A binder at this site on the fatty acid-binding protein of Lepidoglyphus destructor faced a mixed chemical problem: strands bearing valines and a tyrosine offered nonpolar surface, but lysines and acidic loops lay immediately beside them. Substitutions in an antibody Fv were tested against the reference, meaning the best design so far. All structures and effects were computed, and none was confirmed by experiment.

Target: MANIAGQYKLDKSENFDQFLDKLGVGFLVKTAAKTVKPTLEVAVDGDTYIFRSLSTFKNTEIKFKLGEEFEEDRADGKRVKTVIVKDGDNKFVQTQYGDKEVKVVREFKGDEVEVTASVDGVTSVRPYKRA

Starting Fv: VH: QVQLQESGPGLVAPSQSLSITCTVSGFSLSEYRVNWVRQPPGKGLEWLGMIRKSGSAYYNSALKSRLSISKDNSKSQVFLKMNSLHTDDTARYYCARKRRPRMDYWGQGTTVTVSS VL: DIVLTQSPASLSASVGETVTITCRASGNLYILLAWYQQKQGKSPQLLVYYPSNLADGVPSRFSGSGSGTQYSLKINSLQPDDFGSYYCQHLSDSSTFGGGTKLEIK

Predicted complex (target, then binder):
Amino acid sequence: MANIAGQYKLDKSENFDQFLDKLGVGFLVKTAAKTVKPTLEVAVDGDTYIFRSLSTFKNTEIKFKLGEEFEEDRADGKRVKTVIVKDGDNKFVQTQYGDKEVKVVREFKGDEVEVTASVDGVTSVRPYKRA
Amino acid sequence: QVQLQESGPGLVAPSQSLSITCTVSGFSLSEYRVNWVRQPPGKGLEWLGMIRKSGSAYYNSALKSRLSISKDNSKSQVFLKMNSLHTDDTARYYCARKRRPRMDYWGQGTTVTVSS
Amino acid sequence: DIVLTQSPASLSASVGETVTITCRASGNLYILLAWYQQKQGKSPQLLVYYPSNLADGVPSRFSGSGSGTQYSLKINSLQPDDFGSYYCQHLSDSSTFGGGTKLEIK
């Protein structure tokens, strides 16, 4: 498996406003999320993955094992049950189950991780590049 | 010991309503979702809908206008109601617990026959 | 909504044979798929998910595979207890099932 550990800085953001609107994020949180360029930090410790989103607005962290359900806080203020599975060697597929089903696909392409978030037919694409 | 058990009317006339109760034990309805699935004789499984932990329901779009799913957490019961029955609604009706979005425990099912 | 098409609809096989059942989806499932076994007169039982993980107590002669829109369940060295119906399911809130595959003893 390619080494995915490291830091990735947000490069581009497509359709993120529409994704946040469809998710039902409040105006203040939406405005803050649109103005920052977070860093995605990835660490791997045995069978445990740690994904951090680091920004001047808010830092978040999830720790997970593939295929095992865990709970996390979502940007719309809901606490959701989540499973992350790996599709092939380089795609992490995160599904947040709840009042809305949200899918976040992270495809690691060496120097880049492409993050695709979807809810109710609305898709956002946000590539990050190695810092 | 996780268990689910369906209880329904057996025989129902067309145009009437169907009510089925799923009684659960070994887990809390405040922590797990429960699905309804039916199987017509000799045919495959058809998902009908589910009740979320919050008490909101989500339905098969083709049947949504005729379905109602609710629960009573204190009684450990989930309820399925289907209106305007047709003979095509004859099936075995199952409830199943959803865990890690899979249906890991199923009831034995209850057969409902819709006939004049 | 996602449509799952299973093939074959039925097949006959002898004890000791190896069989493969397929499930084709109308859209990408991102490996969010499970297989269930239903023996005659019994409730369905979870068999395999994501798509290669065995449920507890399932023998290793069962294996699942696939990605995208194409998924398979393989049963090596069929045993008498393996005859019955098999269903694939999309692991989403809408929980779509395939039409089923009936496996009969030859």
């Amino acid at each position: 498996m390619a080494n995915i550990a490291g830091q990735y800085k947000l490069d581009k953001s497509e359709n993120f406003d529409q994704f946040l609107d469809k998710l039902g994020v409040g105006f203040l949180v939406k405005t803050a999320a649109k103005t920052v360029k977070p860093t995605l930090e990835v660490a791997v410790d045995g069978d445990t993955y740690i994904f951090r989103s680091l920004s001047t607005f808010k830092n978040t962290e999830i720790k997970f094992k593939l295929g095992e359900e865990f709970e996390e806080d979502r940007a719309d203020g809901k606490r959701v049950k989540t499973v992350i599975v790996k599709d092939g060697d380089n795609k992490f597929v995160q599904t947040q189950y709840g009042d809305k089903e949200v899918k976040v696909v992270r495809e690691f392409k060496g120097d880049e991780v492409e993050v695709t978030a979807s809810v109710d037919g609305v898709t956002s694409v946000r590539p990050y590049k190695r810092a | 010991q996780v268990q689910l058990q369906e209880s329904g009317p057996g025989l129902v006339a067309p145009s009437q309503s169907l009510s089925i109760t799923c009684t659960v034990s070994g887990f809390s309805l405040s922590e797990y979702r429960v699905n309804w699935v039916r199987q017509p004789p000799g045919k495959g499984l058809e998902w009908l809908g589910m009740i979320r932990k919050s008490g909101s329901a989500y339905y098969n779009s083709a049947l949504k206008s005729r379905l109602s799913i609710s629960k009573d957490n204190s009684k450990s019961q989930v309820f399925l109601k289907m209106n305007s029955l047709h003979t095509d609604d004859t099936a075995r009706y199952y409830c199943a617990r959803k865990r890690r979005p899979r249906m890991d425990y199923w009831g034995q099912g209850t057969t409902v026959t819709v006939s004049s | 909504d996602i449509v799952l098409t299973q093939s074959p609809a039925s097949l006959s096989a002898s004890v000791g044979e190896t069989v493969t059942i397929t499930c084709r989806a109308s859209g990408n499932l991102y490996i969010l798929l499970a297989w269930y076994q239903q023996k005659q007169g019994k409730s369905p039982q979870l068999l395999v998910y994501y798509p290669s993980n065995l449920a507890d107590g399932v023998p290793s002669r069962f294996s699942g595979s696939g990605s995208g829109t194409q998924y398979s369940l393989k049963i090596n060295s069929l045993q008498p207890d393996d005859f019955g119906s098999y269903y694939c399911q999309h692991l989403s809130d809408s929980s779509t099932f395939g039409g089923g595959t009936k496996l009969e003893i030859k």

Residues are numbered sequentially along each chain, without an antibody numbering scheme.

## Mutant 1

Heavy-chain K53A removed a CDR-H2 lysine that lay against target Lys81. Predicted binding was stronger, and the mutant became the reference. Ala53 made no lasting contact, so the gain probably came from relieving repulsion between two positive charges.

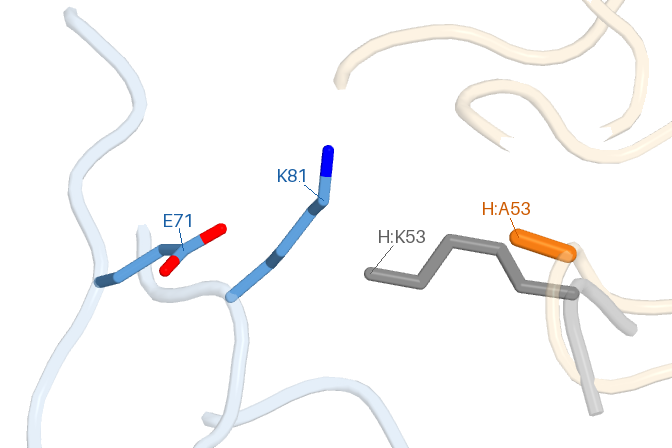
Heavy-chain K53A near target Glu71 and Lys81, with the old side chain gray, the new one orange and target residues blue. Dashes in these pictures mark polar contacts in a single prediction; the text goes by what most predictions agree on, which may be fewer bonds.

## Mutant 2

Light-chain I31V+P51S shortened a CDR-L1 isoleucine touching target Val85 and Asp87 and replaced a noncontacting CDR-L2 proline. The pair was predicted to be tolerated, with no clear gain, and was not retained. Val31 touched only Asp87, suggesting that the Val85 contact was dispensable.

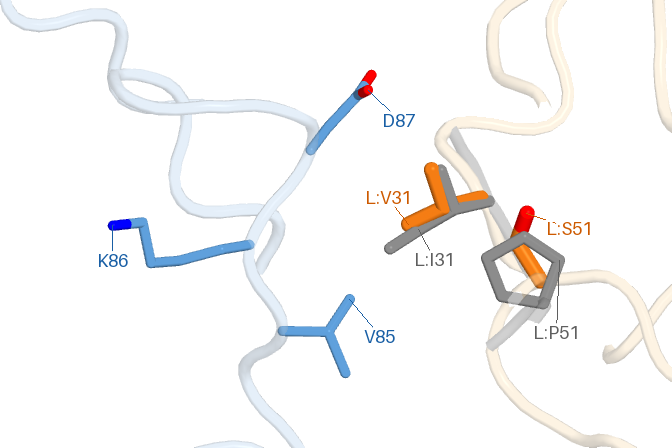
Light-chain I31V+P51S with target Val85, Lys86 and Asp87.

## Mutant 3

Light-chain I31V+N53S shortened the same isoleucine and replaced a CDR-L2 asparagine that had no target contact. Predicted affinity increased, and both substitutions were kept. Val31 again touched only Asp87 and Ser53 touched nothing, so the contacts did not explain the gain.

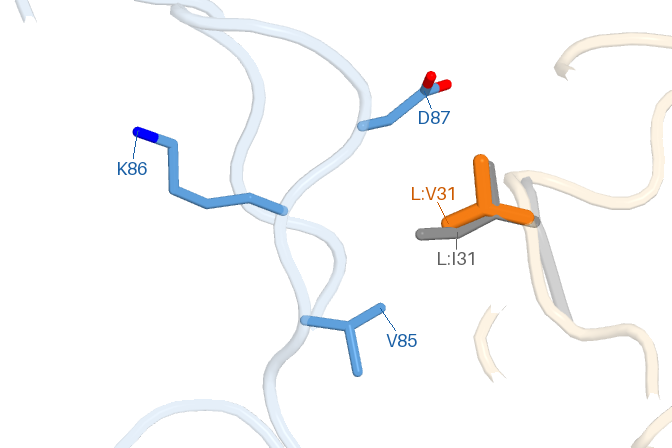
Light-chain I31V with target Val85, Lys86 and Asp87.

## Mutant 4

Heavy-chain E31S was combined with light-chain L32E+D93Q+S95T. Glu31 and Asp93 had formed backbone hydrogen bonds to target Lys81 and Glu101, respectively; Leu32 had grazed Val85, Thr95 and Lys103, and Ser95 had no contact. Predicted binding was much weaker.

Glu32 gained a hydrogen bond to Thr95 and a salt bridge to Lys103, Gln93 kept its backbone bond, and Ser31 lost the bond to Lys81. Burying a carboxylate near nonpolar strand residues may have cost more than it returned, although no substitution was isolated.

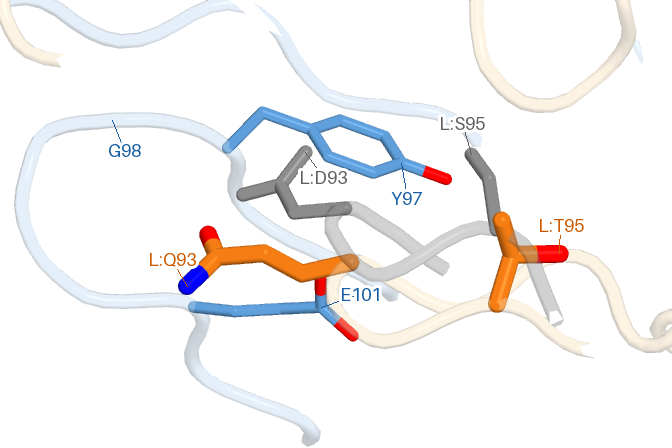
Light-chain D93Q+S95T with target Tyr97, Gly98 and Glu101.

## Mutant 5

Heavy-chain P101D replaced a CDR-H3 proline resting on target Tyr97, while light-chain L29I altered a noncontacting residue. The combination was predicted to be severely damaging. No reliable binding arrangement emerged, leaving the cause unresolved.

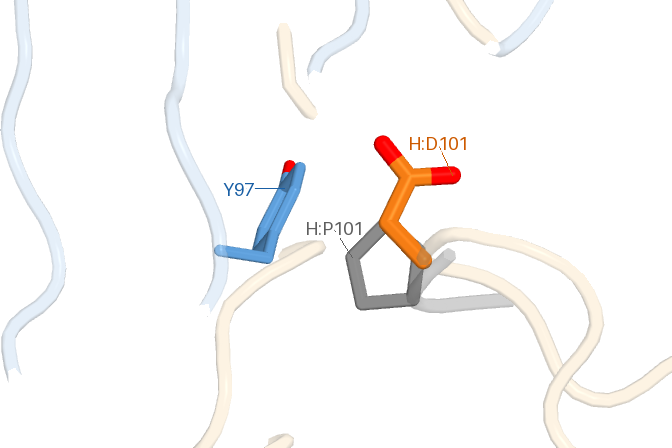
Heavy-chain P101D, overlaid on the earlier pose, beside target Tyr97.

## Mutant 6

Heavy-chain L29A+A53N+P101D was combined with light-chain P51S. Of the original residues, only Pro101 touched the target, at Tyr97. Predicted affinity increased greatly, and all four substitutions entered the reference.

The binder shifted. Asp101 packed against and hydrogen-bonded to Tyr97, despite nearby target Glu101, and Asn53 grazed Asp99. Heavy-chain Arg33 and Ser54 gained hydrogen bonds to Asp99, while heavy-chain Arg52 lost its bond to Gly98 and light-chain Asp93 its bond to Glu101. Better engagement of the acidic loop plausibly explained the gain. Given mutant 5, the effect of P101D appeared to depend on context.

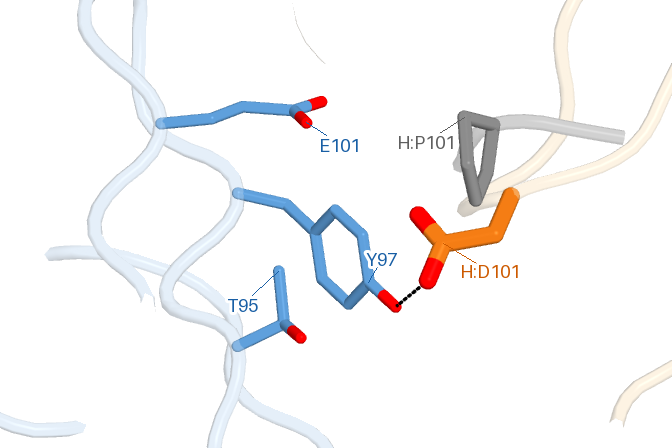
Heavy-chain P101D with target Thr95, Tyr97 and Glu101, the old binder overlaid on the new pose.

## Mutant 7

Heavy-chain A29L+K98Q+D101G was combined with light-chain S51A. Lys98 had formed a salt bridge with target Glu101 and Asp101 had bonded to Tyr97; the other two made no contact. Predicted binding fell sharply. Gln98 lost the bridge, Gly101 only brushed Tyr97, and heavy-chain Arg33 and Ser54 lost bonds to Asp99. These polar losses probably contributed together.

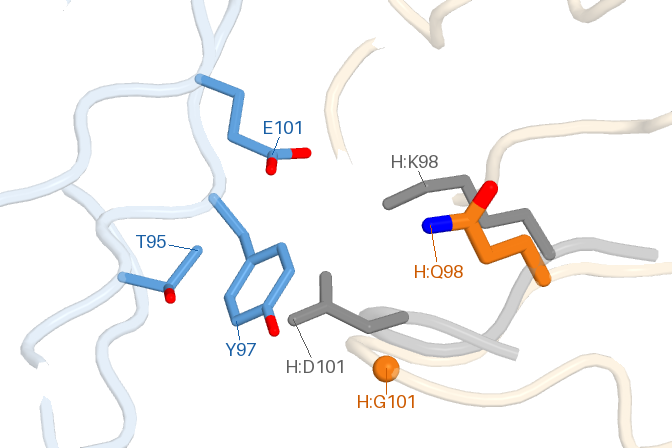
Heavy-chain K98Q+D101G with target Thr95, Tyr97 and Glu101.

## Mutant 8

Heavy-chain R33Y+S56F accompanied light-chain Y30R+V31R. Arg33 had engaged target Asp99 and Glu101, Tyr30 had covered Lys91, Val93 and Val105, Val31 had touched Asp87, and Ser56 was free. The set was predicted to be highly damaging, and no dependable complex was modelled. Removing a cation from the acidic loop while adding two near valines and lysines may have mismatched both regions.

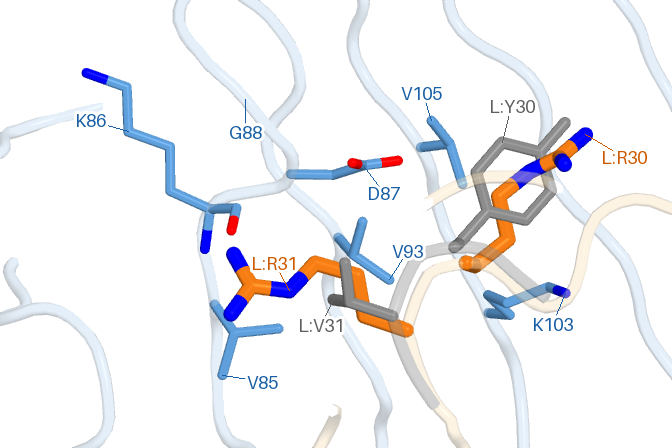
Light-chain Y30R+V31R, overlaid on the earlier pose, near target Asp87, Val93, Lys103 and Val105.

## Mutant 9

Light-chain L29I, now alone, changed a CDR-L1 residue with no target contact. Predicted affinity was essentially unchanged, and the reference stood. Ile29 also made no contact, although light-chain Gly68 gained a backbone bond to target Asp87. The conservative exchange seemed harmless in this background.

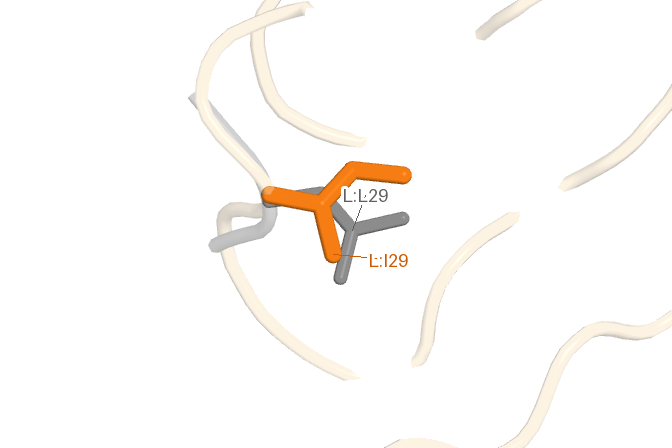
Light-chain L29I, with no target residue close enough to draw.

## Mutant 10

Heavy-chain S54A removed a hydroxyl from a residue bonded to target Asp99, and light-chain Y30G removed the ring covering Lys91, Val93 and Val105. Predicted binding was far weaker. The complex could not be modelled confidently, perhaps because two separate anchors were lost at once.

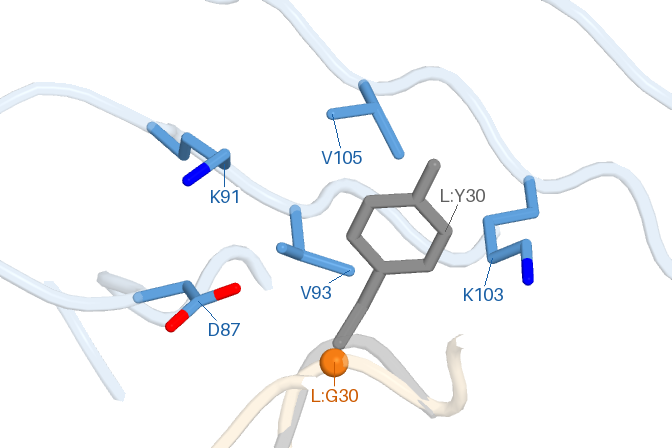
Light-chain Y30G, overlaid on the earlier pose, near target Lys91, Val93 and Val105.

## Mutant 11

Heavy-chain R52Y+D101G replaced an arginine lying against target Asp99 and the aspartate bonded to Tyr97. A large decrease in affinity was predicted. Tyr52 packed on Gly98 and Asp99, but Gly101 scarcely reached Tyr97, and heavy-chain Arg33 and Ser54 lost bonds to Asp99. The resemblance to mutant 7 implicated D101G without isolating it.

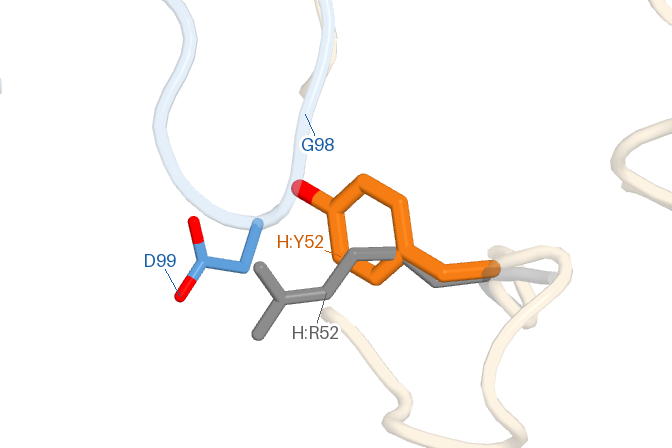
Heavy-chain R52Y with target Gly98 and Asp99, the old binder overlaid on the new pose.

## Mutant 12

Heavy-chain S54K was paired with light-chain Y50V. Ser54 had bonded to target Asp99, while Tyr50 had packed on Val83 and Val85 and bonded to Tyr97. The pair was predicted to be strongly damaging. The binder moved, Lys54 found no partner, and Val50 retained only Val85. Valine evidently lacked the reach and hydroxyl of tyrosine, and a positive charge did not secure the acidic loop.

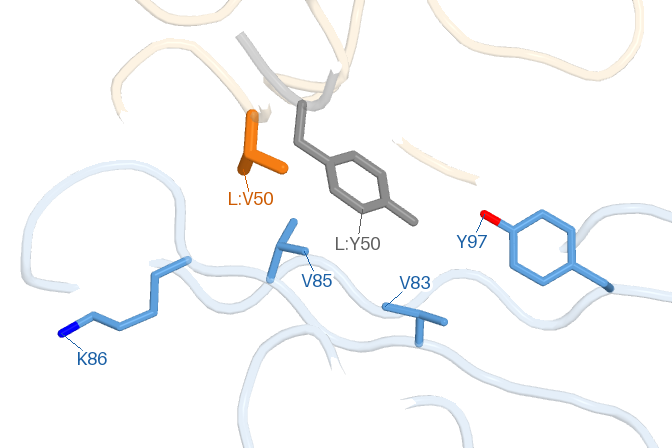
Light-chain Y50V with target Val83, Val85, Lys86 and Tyr97.

## Mutant 13

Light-chain Y30H+V31H replaced the residues contacting target Lys91, Val93, Val105 and Asp87. Predicted affinity decreased steeply, with no trustworthy pose. The more polar imidazoles may have suited the valine patch poorly.

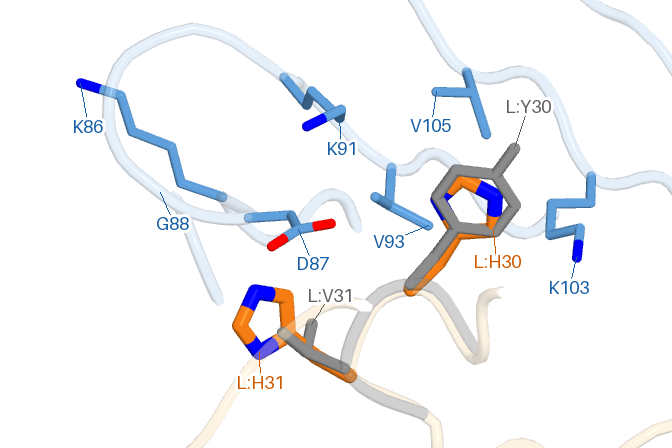
Light-chain Y30H+V31H, overlaid on the earlier pose, near target Asp87, Lys91, Val93 and Val105.

## Mutant 14

Heavy-chain E31D and light-chain L91P changed two residues that no longer made steady target contacts. Predicted binding was much weaker. Neither new residue touched the target; heavy-chain Ser54 lost its backbone bond to Asp99, while Arg33 gained one to Gly98. Proline may have distorted CDR-L3, but the contacts offered little explanation.

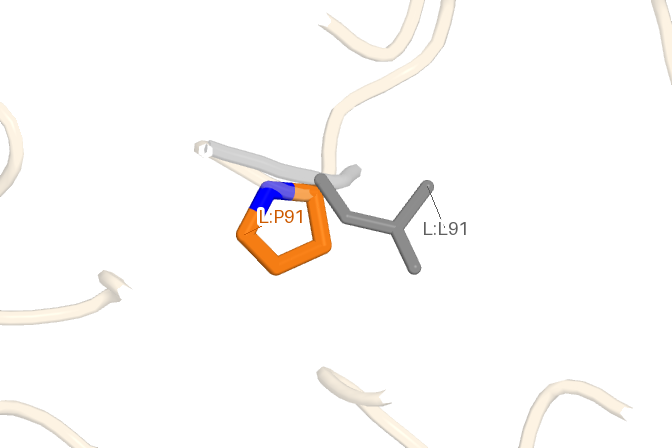
Light-chain L91P, with no target residue close enough to draw.

## Mutant 15

Heavy-chain R52N replaced the arginine lying against target Asp99. It was predicted to be tolerated, without benefit, and was not retained. Asn52 hydrogen-bonded to the backbone and side chain of Asp99, apparently offsetting lost bonds from heavy-chain Ser54 to Asp99 and Tyr58 to Asp120. A positive charge thus seemed optional here.

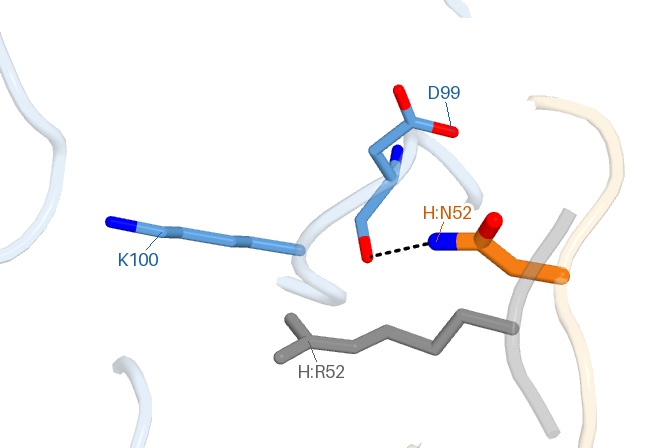
Heavy-chain R52N with target Asp99 and Lys100.

## Mutant 16

Heavy-chain R99F replaced a noncontacting CDR-H3 arginine, and light-chain S92Q replaced a serine grazing target Glu101. The pair was predicted to be advantageous and became the reference. Phe99 made no contact and Gln92 only brushed Lys103, but heavy-chain Arg33 gained a bond to the Gly98 backbone. The benefit was possibly indirect, through loop positioning.

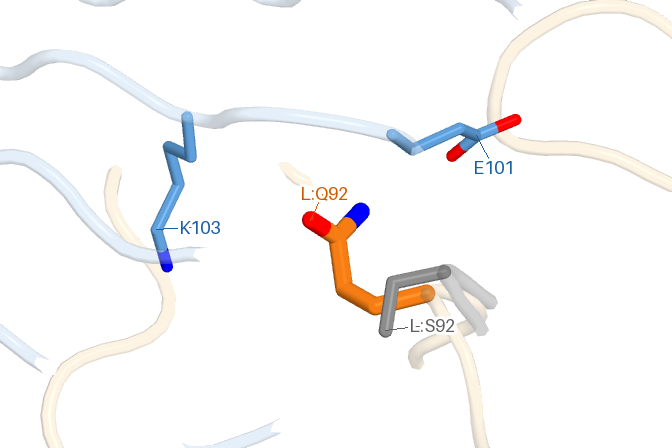
Light-chain S92Q with target Glu101 and Lys103.

## Mutant 17

Light-chain Y30I, alone, replaced the ring spanning target Lys91, Val93 and Val105. Predicted affinity decreased, and the reference stood. Ile30 reached only Val93, and a new salt bridge from heavy-chain Asp101 to Lys103 did not compensate. Broad coverage apparently mattered beyond hydrophobicity alone.

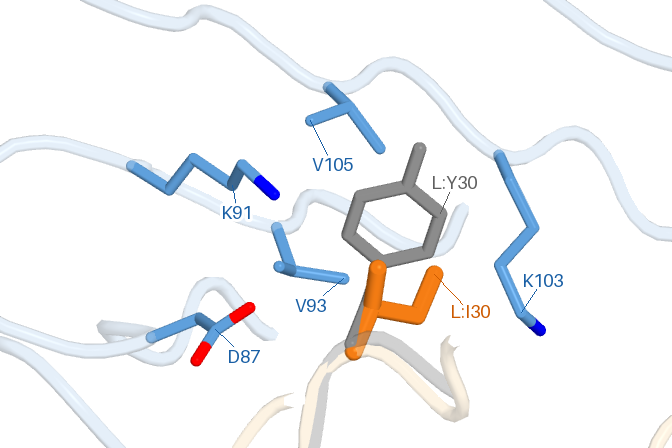
Light-chain Y30I with target Lys91, Val93, Lys103 and Val105.

## Final design and site preferences

Mutant 16 was the best overall, with a confidently modelled interface and much stronger predicted binding than the start. It carried heavy-chain L29A+K53N+R99F+P101D and light-chain I31V+P51S+N53S+S92Q.

Final Fv: VH: QVQLQESGPGLVAPSQSLSITCTVSGFSASEYRVNWVRQPPGKGLEWLGMIRNSGSAYYNSALKSRLSISKDNSKSQVFLKMNSLHTDDTARYYCARKFRDRMDYWGQGTTVTVSS VL: DIVLTQSPASLSASVGETVTITCRASGNLYVLLAWYQQKQGKSPQLLVYYSSSLADGVPSRFSGSGSGTQYSLKINSLQPDDFGSYYCQHLQDSSTFGGGTKLEIK

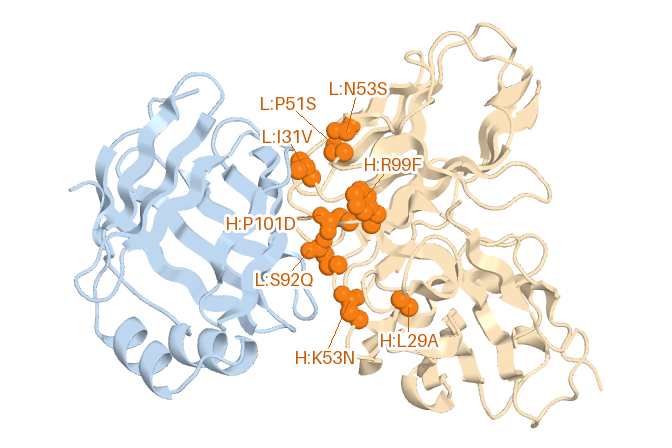
The final complex, with the target pale blue, the binder pale orange and side chains differing from the start as orange spheres.

The predictions favored tyrosines over the strands: light-chain Tyr30 across target Lys91, Val93 and Val105, and Tyr50 on Val83 and Val85 with a hydrogen bond to Tyr97. Light-chain Val31 and Leu32 supplied adjacent packing. Target Tyr97 was also held by heavy-chain Asp101 and Arg100, the latter bridging to Glu69.

At the acidic loops, they favored cations and hydrogen-bond donors from the heavy chain: Arg33 at target Gly98 and Asp99, Lys98 at Glu101, Ser54 at Asp99, Tyr58 at Asp120, and arginine or asparagine at position 52.

They disfavored lysine at heavy-chain 53 beside target Lys81 and isoleucine at light-chain 30. On evidence from combined substitutions only, they also argued against shrinking either light-chain tyrosine, placing charges or histidines at the CDR-L1 contacts, glycine at heavy-chain 101 and proline at light-chain 91.